# Tuning a minibinder for a DinB family protein

Our target is a DinB family protein from Flavobacteriia: MKQELLLHFDRQLSQLENEINGYPDEDTMFKVLPGTTNSAGNLAMHLIGNLRHFYGAILVEDGYVRDRENEFAGRMSREQMLEQLAYVKQMMKGYFSAASESSYAEKYPIEFAGNEITNGFAHLQFLHHFTYHLGQINYHRRTLTAN

Our starting binder is: MLGLSREELREAIRQALDRAKNMDEGGFEILLLQALKTDEEIIDKVLELLEEDGELAEAFIKFVKVKNETENNYKISEAAEEFMKKAIKLIKER

Co-folded model of the target and the binder:
Amino acid sequence: MKQELLLHFDRQLSQLENEINGYPDEDTMFKVLPGTTNSAGNLAMHLIGNLRHFYGAILVEDGYVRDRENEFAGRMSREQMLEQLAYVKQMMKGYFSAASESSYAEKYPIEFAGNEITNGFAHLQFLHHFTYHLGQINYHRRTLTAN
Amino acid sequence: MLGLSREELREAIRQALDRAKNMDEGGFEILLLQALKTDEEIIDKVLELLEEDGELAEAFIKFVKVKNETENNYKISEAAEEFMKKAIKLIKER
């Protein structure tokens, strides 16, 4: 279980890094396409904040304090995104490397959407959530950069 | 409700569904529900529940008002998430 989760998160985080670097500039990354509500820049900030919260703050207890309004309504430089993403990759690698196989059946420390969930369920949900938005980011970049 | 036709209500619910999907908790609940139901089935059920539940109707009215009064993406999406979380809870109870 841990090897598969490590592999999938590492690949997804690396792909997000590649998507961020694939934009010609920050203004393009933060454009909102017709018929949509979020720029790729805001979705990237949201993905970083989501994992920093649900892994960093909740599981690792690294002291991160989330600013959800900034994720959806603010802006972050590409350099800051890449720096935070590098931290997320290292932090999550440390978490999963230390996790025992018995941890996946144990309760995630907080309720999610009003439900008690296991750590194993949480990991799959956060991976699914990441992949969903990564697909949105990829399509946004390709639409605006013709690549 | 709000002077909206059935089709206008359905479109507003669709917009709330789409916005809530981009949030943490609303997104979680909607993705789980979409594994079992089409978007149109979800919208039909939510429309039915709007006629039956006063708290859901209040959350819906708030979403529509916020959407009409501001362009703040977070505030609109937060109201959509709050509405959709209430709707999903009712769907699960029935």

The structures and binding effects here are all computed, and only experiments could confirm them.

## Around the target's Thr37 and Arg68

We begin with Asn22Leu. The binder's Asn22, in helix 1, hydrogen-bonds to target Thr37 and Gln136, bonds through its backbone to His46, and touches His133. Predicted binding by this variant trails that of the parent sequence, meaning our best design so far. No reliable pose emerges; probably the polar amide is missed.

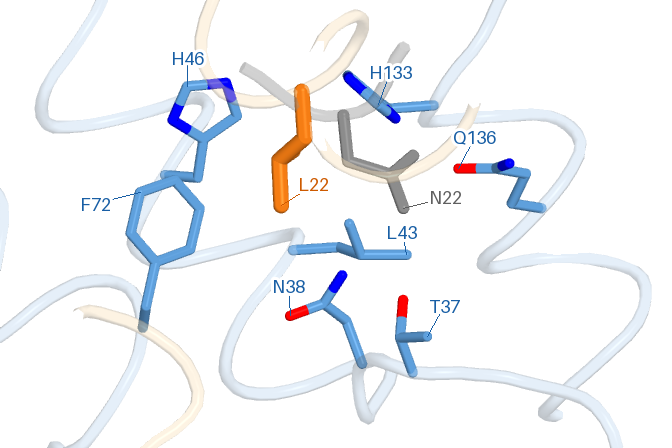
Asn22Leu, with the old side chain gray, the new one orange, and target residues including Thr37, His46 and Gln136 blue. The close-ups each come from a single predicted structure, whose polar contacts are dashed; some don't hold up in repeat predictions, and the text doesn't count them.

Now take Asn73Ile with Glu81Gln, in helix 5. Binder Asn73 hydrogen-bonds to target Asn38 and the Thr37 backbone, while Glu81 forms a salt bridge with target Arg68. Judged against the parent sequence, the pair confers greatly diminished predicted binding. The binder's placement becomes uncertain, and either lost polar group could be responsible.

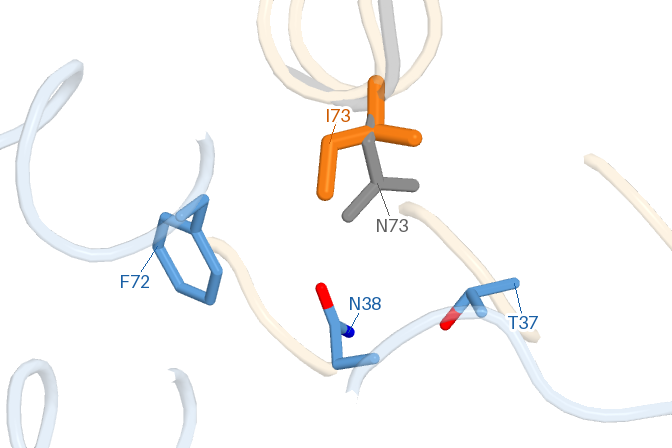
Asn73Ile beside target Thr37, Asn38 and Phe72.

What about Asp24Thr, in helix 2? The aspartate pairs with target Arg66 and Arg68, hydrogen-bonds to Asn50 and rests against Phe54. The computed result: far weaker binding. There is no dependable pose, plausibly because those arginines need a negative partner.

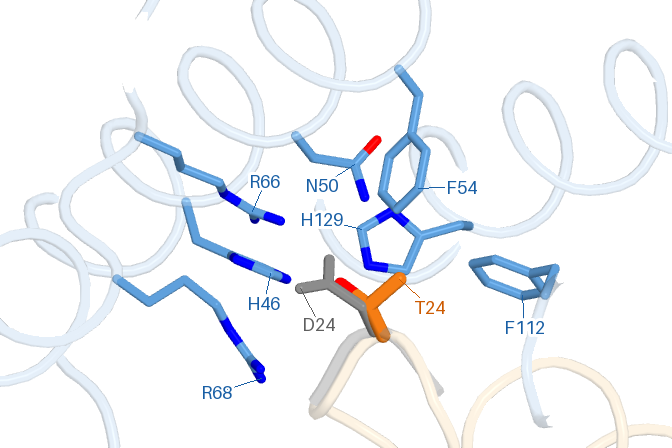
Asp24Thr, laid onto the parent sequence's pose, near target Asn50, Arg66 and Arg68.

## The binder's helix 2 and its neighbors

Leu32Ser changes a helix 2 residue with no lasting target contact. Here's the takeaway: predicted binding improves, and we keep the serine. It makes no lasting contact either, though binder Asn73 gains a hydrogen bond to the target's Phe72 backbone. The benefit may be indirect.

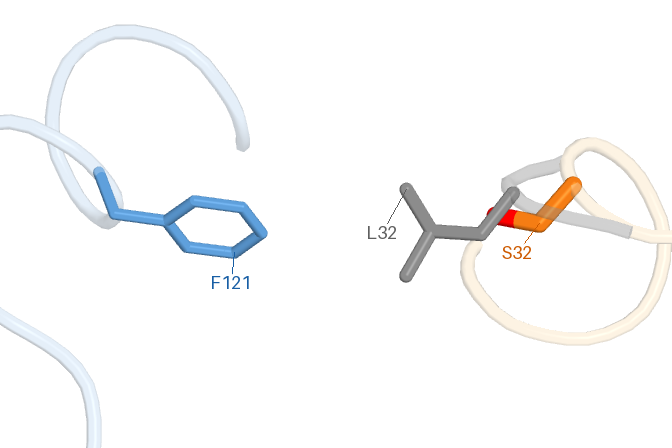
Leu32Ser near target Phe121.

Next come Leu31Ile and Tyr74His together. In helix 2, Leu31 leans on target Tyr132; in helix 5, Tyr74 lies against target Arg68, Glu69 and Phe72. This binder is predicted to underperform the parent sequence by a wide margin. It cannot be placed reliably, and poorer packing at either site could be why.

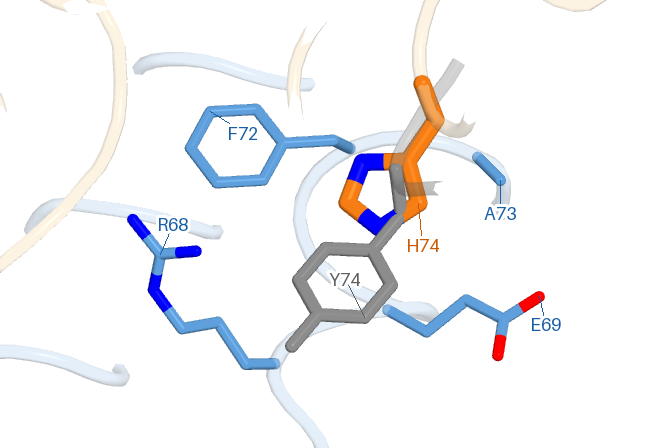
Tyr74His beside target Arg68, Glu69 and Phe72.

Consider Arg19Tyr with Leu31Gln. Arg19, in helix 1, touches target Thr37, and Leu31 still meets target Tyr132. Modelled binding by this variant surpasses that of the parent sequence, so both changes stay. Tyr19 keeps the Thr37 contact, Gln31 hydrogen-bonds to target His128, and binder Asn22 regains a bond to Thr37. These bonds may outweigh losses elsewhere, including binder Glu81's salt bridge, but we can't credit either change alone.

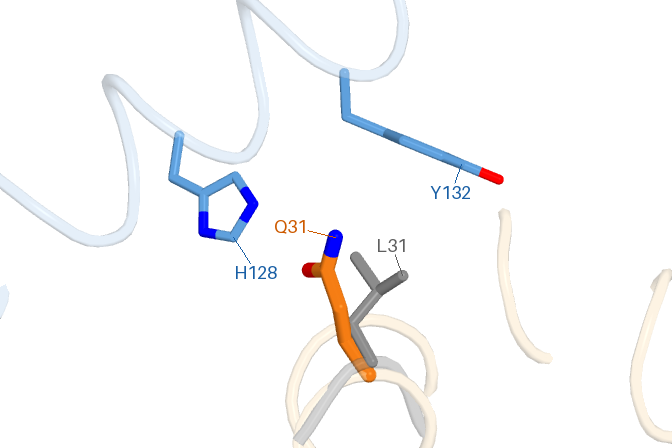
Leu31Gln beside target His128 and Tyr132.

Now combine Asp24Leu and Asn73Ile. Asp24 currently engages target Asn50, Phe54 and Arg66, while Asn73 bonds to the target's Thr37 backbone and touches Phe72. Against the parent sequence, these changes confer sharply diminished computed binding. No trustworthy pose remains, perhaps because neither hydrocarbon side chain can satisfy the polar partners.

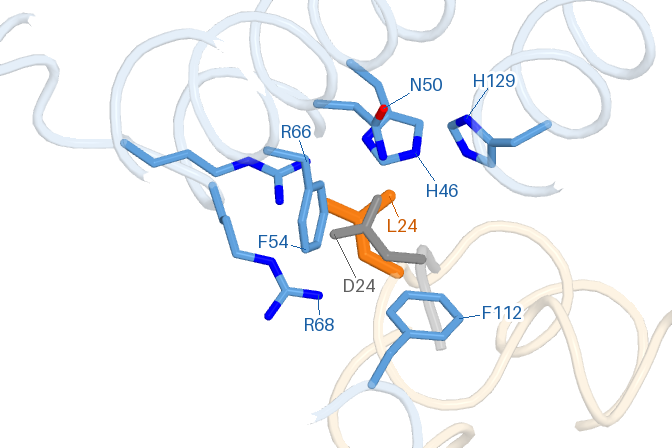
Asp24Leu, overlaid on the parent sequence's pose, near target Asn50, Phe54 and Arg66.

## From the target's Ala113 loop to Tyr132

Glu29Tyr replaces a helix 2 glutamate that sits against target Ala113. Computed for this change: much weaker binding. Yet the tyrosine touches both Phe112 and Ala113 on the target. Elsewhere, some contacts appear, while binder Lys21 and Asn72 lose theirs with target Tyr132 and Glu69, respectively. The contacts don't explain so large a drop.

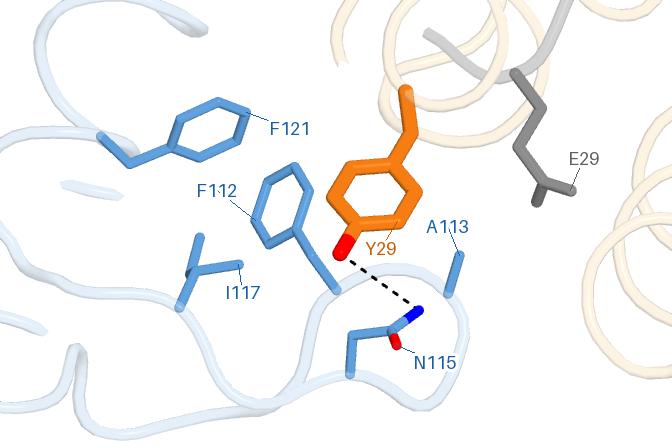
Glu29Tyr near target Phe112, Ala113 and Asn115.

Gln15Leu and Gly27Glu, in helices 1 and 2, alter two positions without persistent target contacts. The takeaway: expected binding improves, and both carry forward. Leu15 remains unengaged, but Glu27 hydrogen-bonds to target Gln125 and nestles against His129 and Tyr132. Reaching a surface that glycine cannot is the likely advantage, although this variant doesn't separate the two changes.

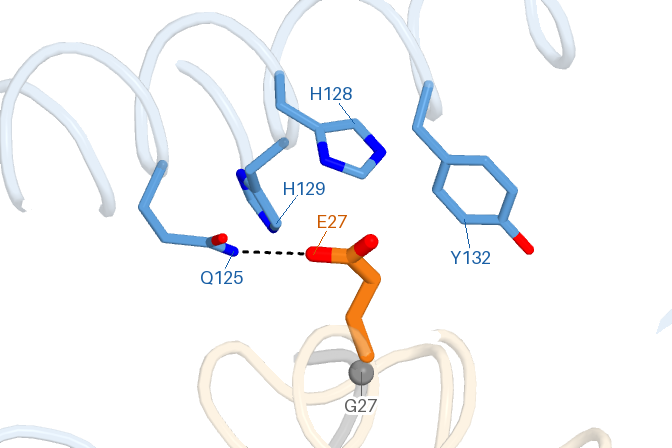
Gly27Glu beside target Gln125, His129 and Tyr132.

Then there's Glu25Ala, also in helix 2. This glutamate lies against target Phe112 and Ala113 and hydrogen-bonds to the latter's backbone. The binder with alanine falls far short of the parent sequence in predicted binding. Ala25 retains only a touch on Ala113, and binder Asn22 and Asp24 lose their bonds to target His46. The longer, polar side chain may help seat this whole stretch.

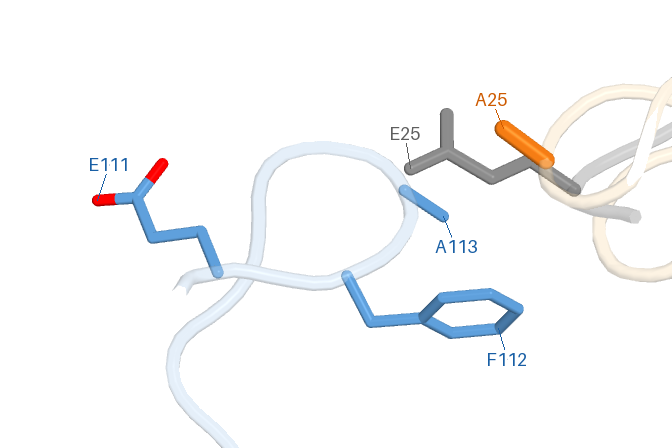
Glu25Ala near target Glu111, Phe112 and Ala113.

## Around the target's His46 and Phe72

We turn to Asn22Thr. The asparagine now bonds to target Thr37 and, through its backbone, His46, and touches Phe72. Binding by this variant is predicted to trail that of the parent sequence. Threonine trades those contacts for a hydrogen bond to target Asn38. With leucine also disfavored, asparagine's particular shape seems to matter along with its polarity.

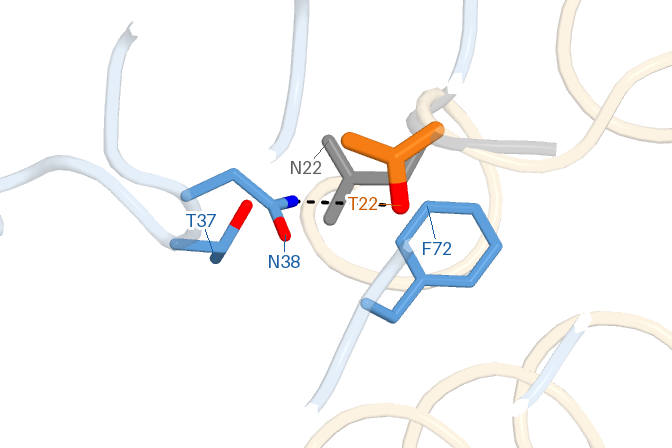
Asn22Thr beside target Thr37, Asn38 and Phe72.

Tyr74Ile replaces the ring lying against target Arg68, Glu69 and Phe72. Judged against the parent sequence, it confers greatly reduced modelled binding. Isoleucine touches the same residues, but binder Asn22 and Asp24 lose their bonds to target His46, and binder Met23 leaves Phe72. Perhaps tyrosine's size and shape set how the binder sits.

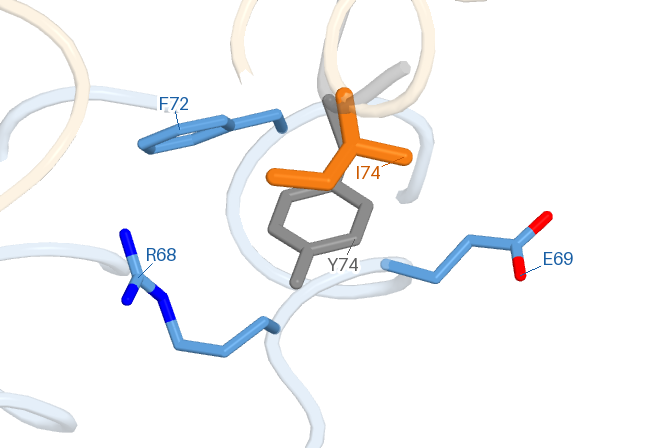
Tyr74Ile beside target Arg68, Glu69 and Phe72.

How about Asp24Met? Here the aspartate bonds to target His46 and Asn50, touches Phe54 and pairs with Arg66. The calculation gives far weaker binding, with no convincing pose. Like threonine and leucine, methionine lacks the carboxylate that this polar site apparently needs.

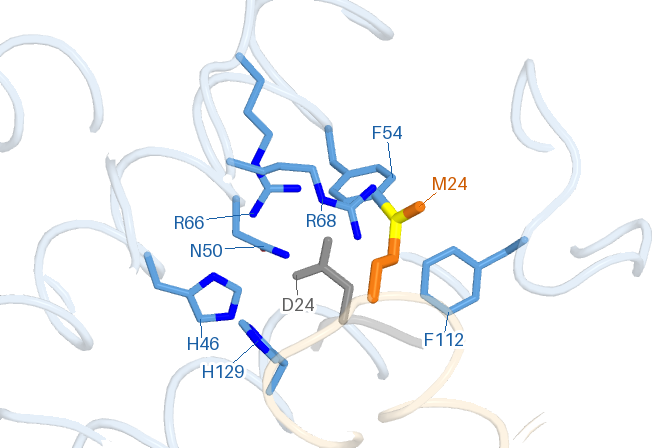
Asp24Met near target His46, Asn50, Phe54 and Arg66.

## Across the binder's helices 1 and 2

Tyr19Arg with Glu27Gly restores two starting residues. Tyr19 touches target Thr37, and Glu27 engages target Gln125, His129 and Tyr132. Our takeaway: predicted binding deteriorates. Arginine still touches Thr37, whereas glycine holds no stable contact. That suggests Glu27 matters, though again it hasn't changed alone.

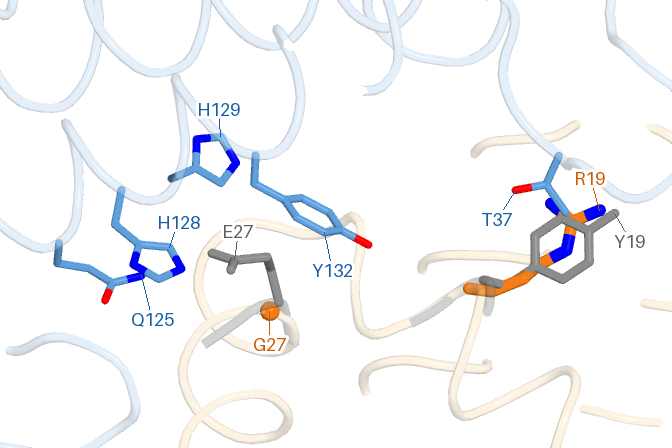
Glu27Gly and Tyr19Arg with target Thr37, Gln125, His129 and Tyr132.

Met23Asp changes the loop between these helices, where methionine rests on target Phe72. The binder with aspartate is predicted to outbind the parent sequence, and we keep it. Asp23 only grazes target Arg68, but its neighbors rearrange. Binder Asn22 switches its bonds from target Thr37 and His46 to Asn38 and Arg68; Asp24 gains one to target His129, and Glu27 loses its bond to target Gln125. This rearrangement, or extra negative charge near Arg68, may explain the gain.

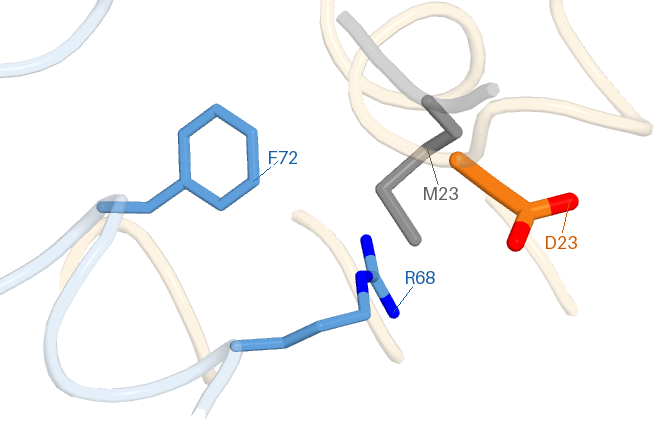
Met23Asp near target Arg68 and Phe72.

## What the target wants

Our best design carries Gln15Leu, Arg19Tyr, Met23Asp, Gly27Glu, Leu31Gln and Leu32Ser. Its interface is confidently modelled, and its predicted binding is far better than the starting binder's.

Its sequence is: MLGLSREELREAIRLALDYAKNDDEGEFEIQSLQALKTDEEIIDKVLELLEEDGELAEAFIKFVKVKNETENNYKISEAAEEFMKKAIKLIKER

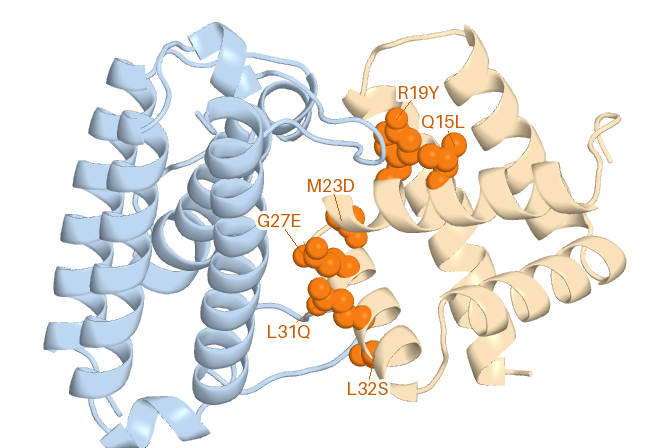
The whole final complex, with the target pale blue, the binder pale orange, and side chains that differ from the start as orange spheres.

The predictions favor an acidic stretch at the start of the binder's helix 2. Asp24 supplies a short carboxylate for target His46, Asn50, Arg66 and His129. Glu25 reaches the target's Ala113 backbone, and Glu27 meets target His129, Tyr132 and His133. Just ahead, aspartate is preferred to methionine at 23. Binder Phe28, never varied, offers an aromatic face to target Phe112 and Phe121.

Around this core, the predictions favor asparagine's amide at binder position 22, tyrosine's ring at 74 and a small, polar serine at 32. Support for the binder's Tyr19, Gln31, Asn73 and Glu81 comes only from paired changes, as it does for Glu27. The models argue against uncharged residues at 24, trimming Glu25 to alanine, and putting a bulky tyrosine at 29, even though it touches more of the target.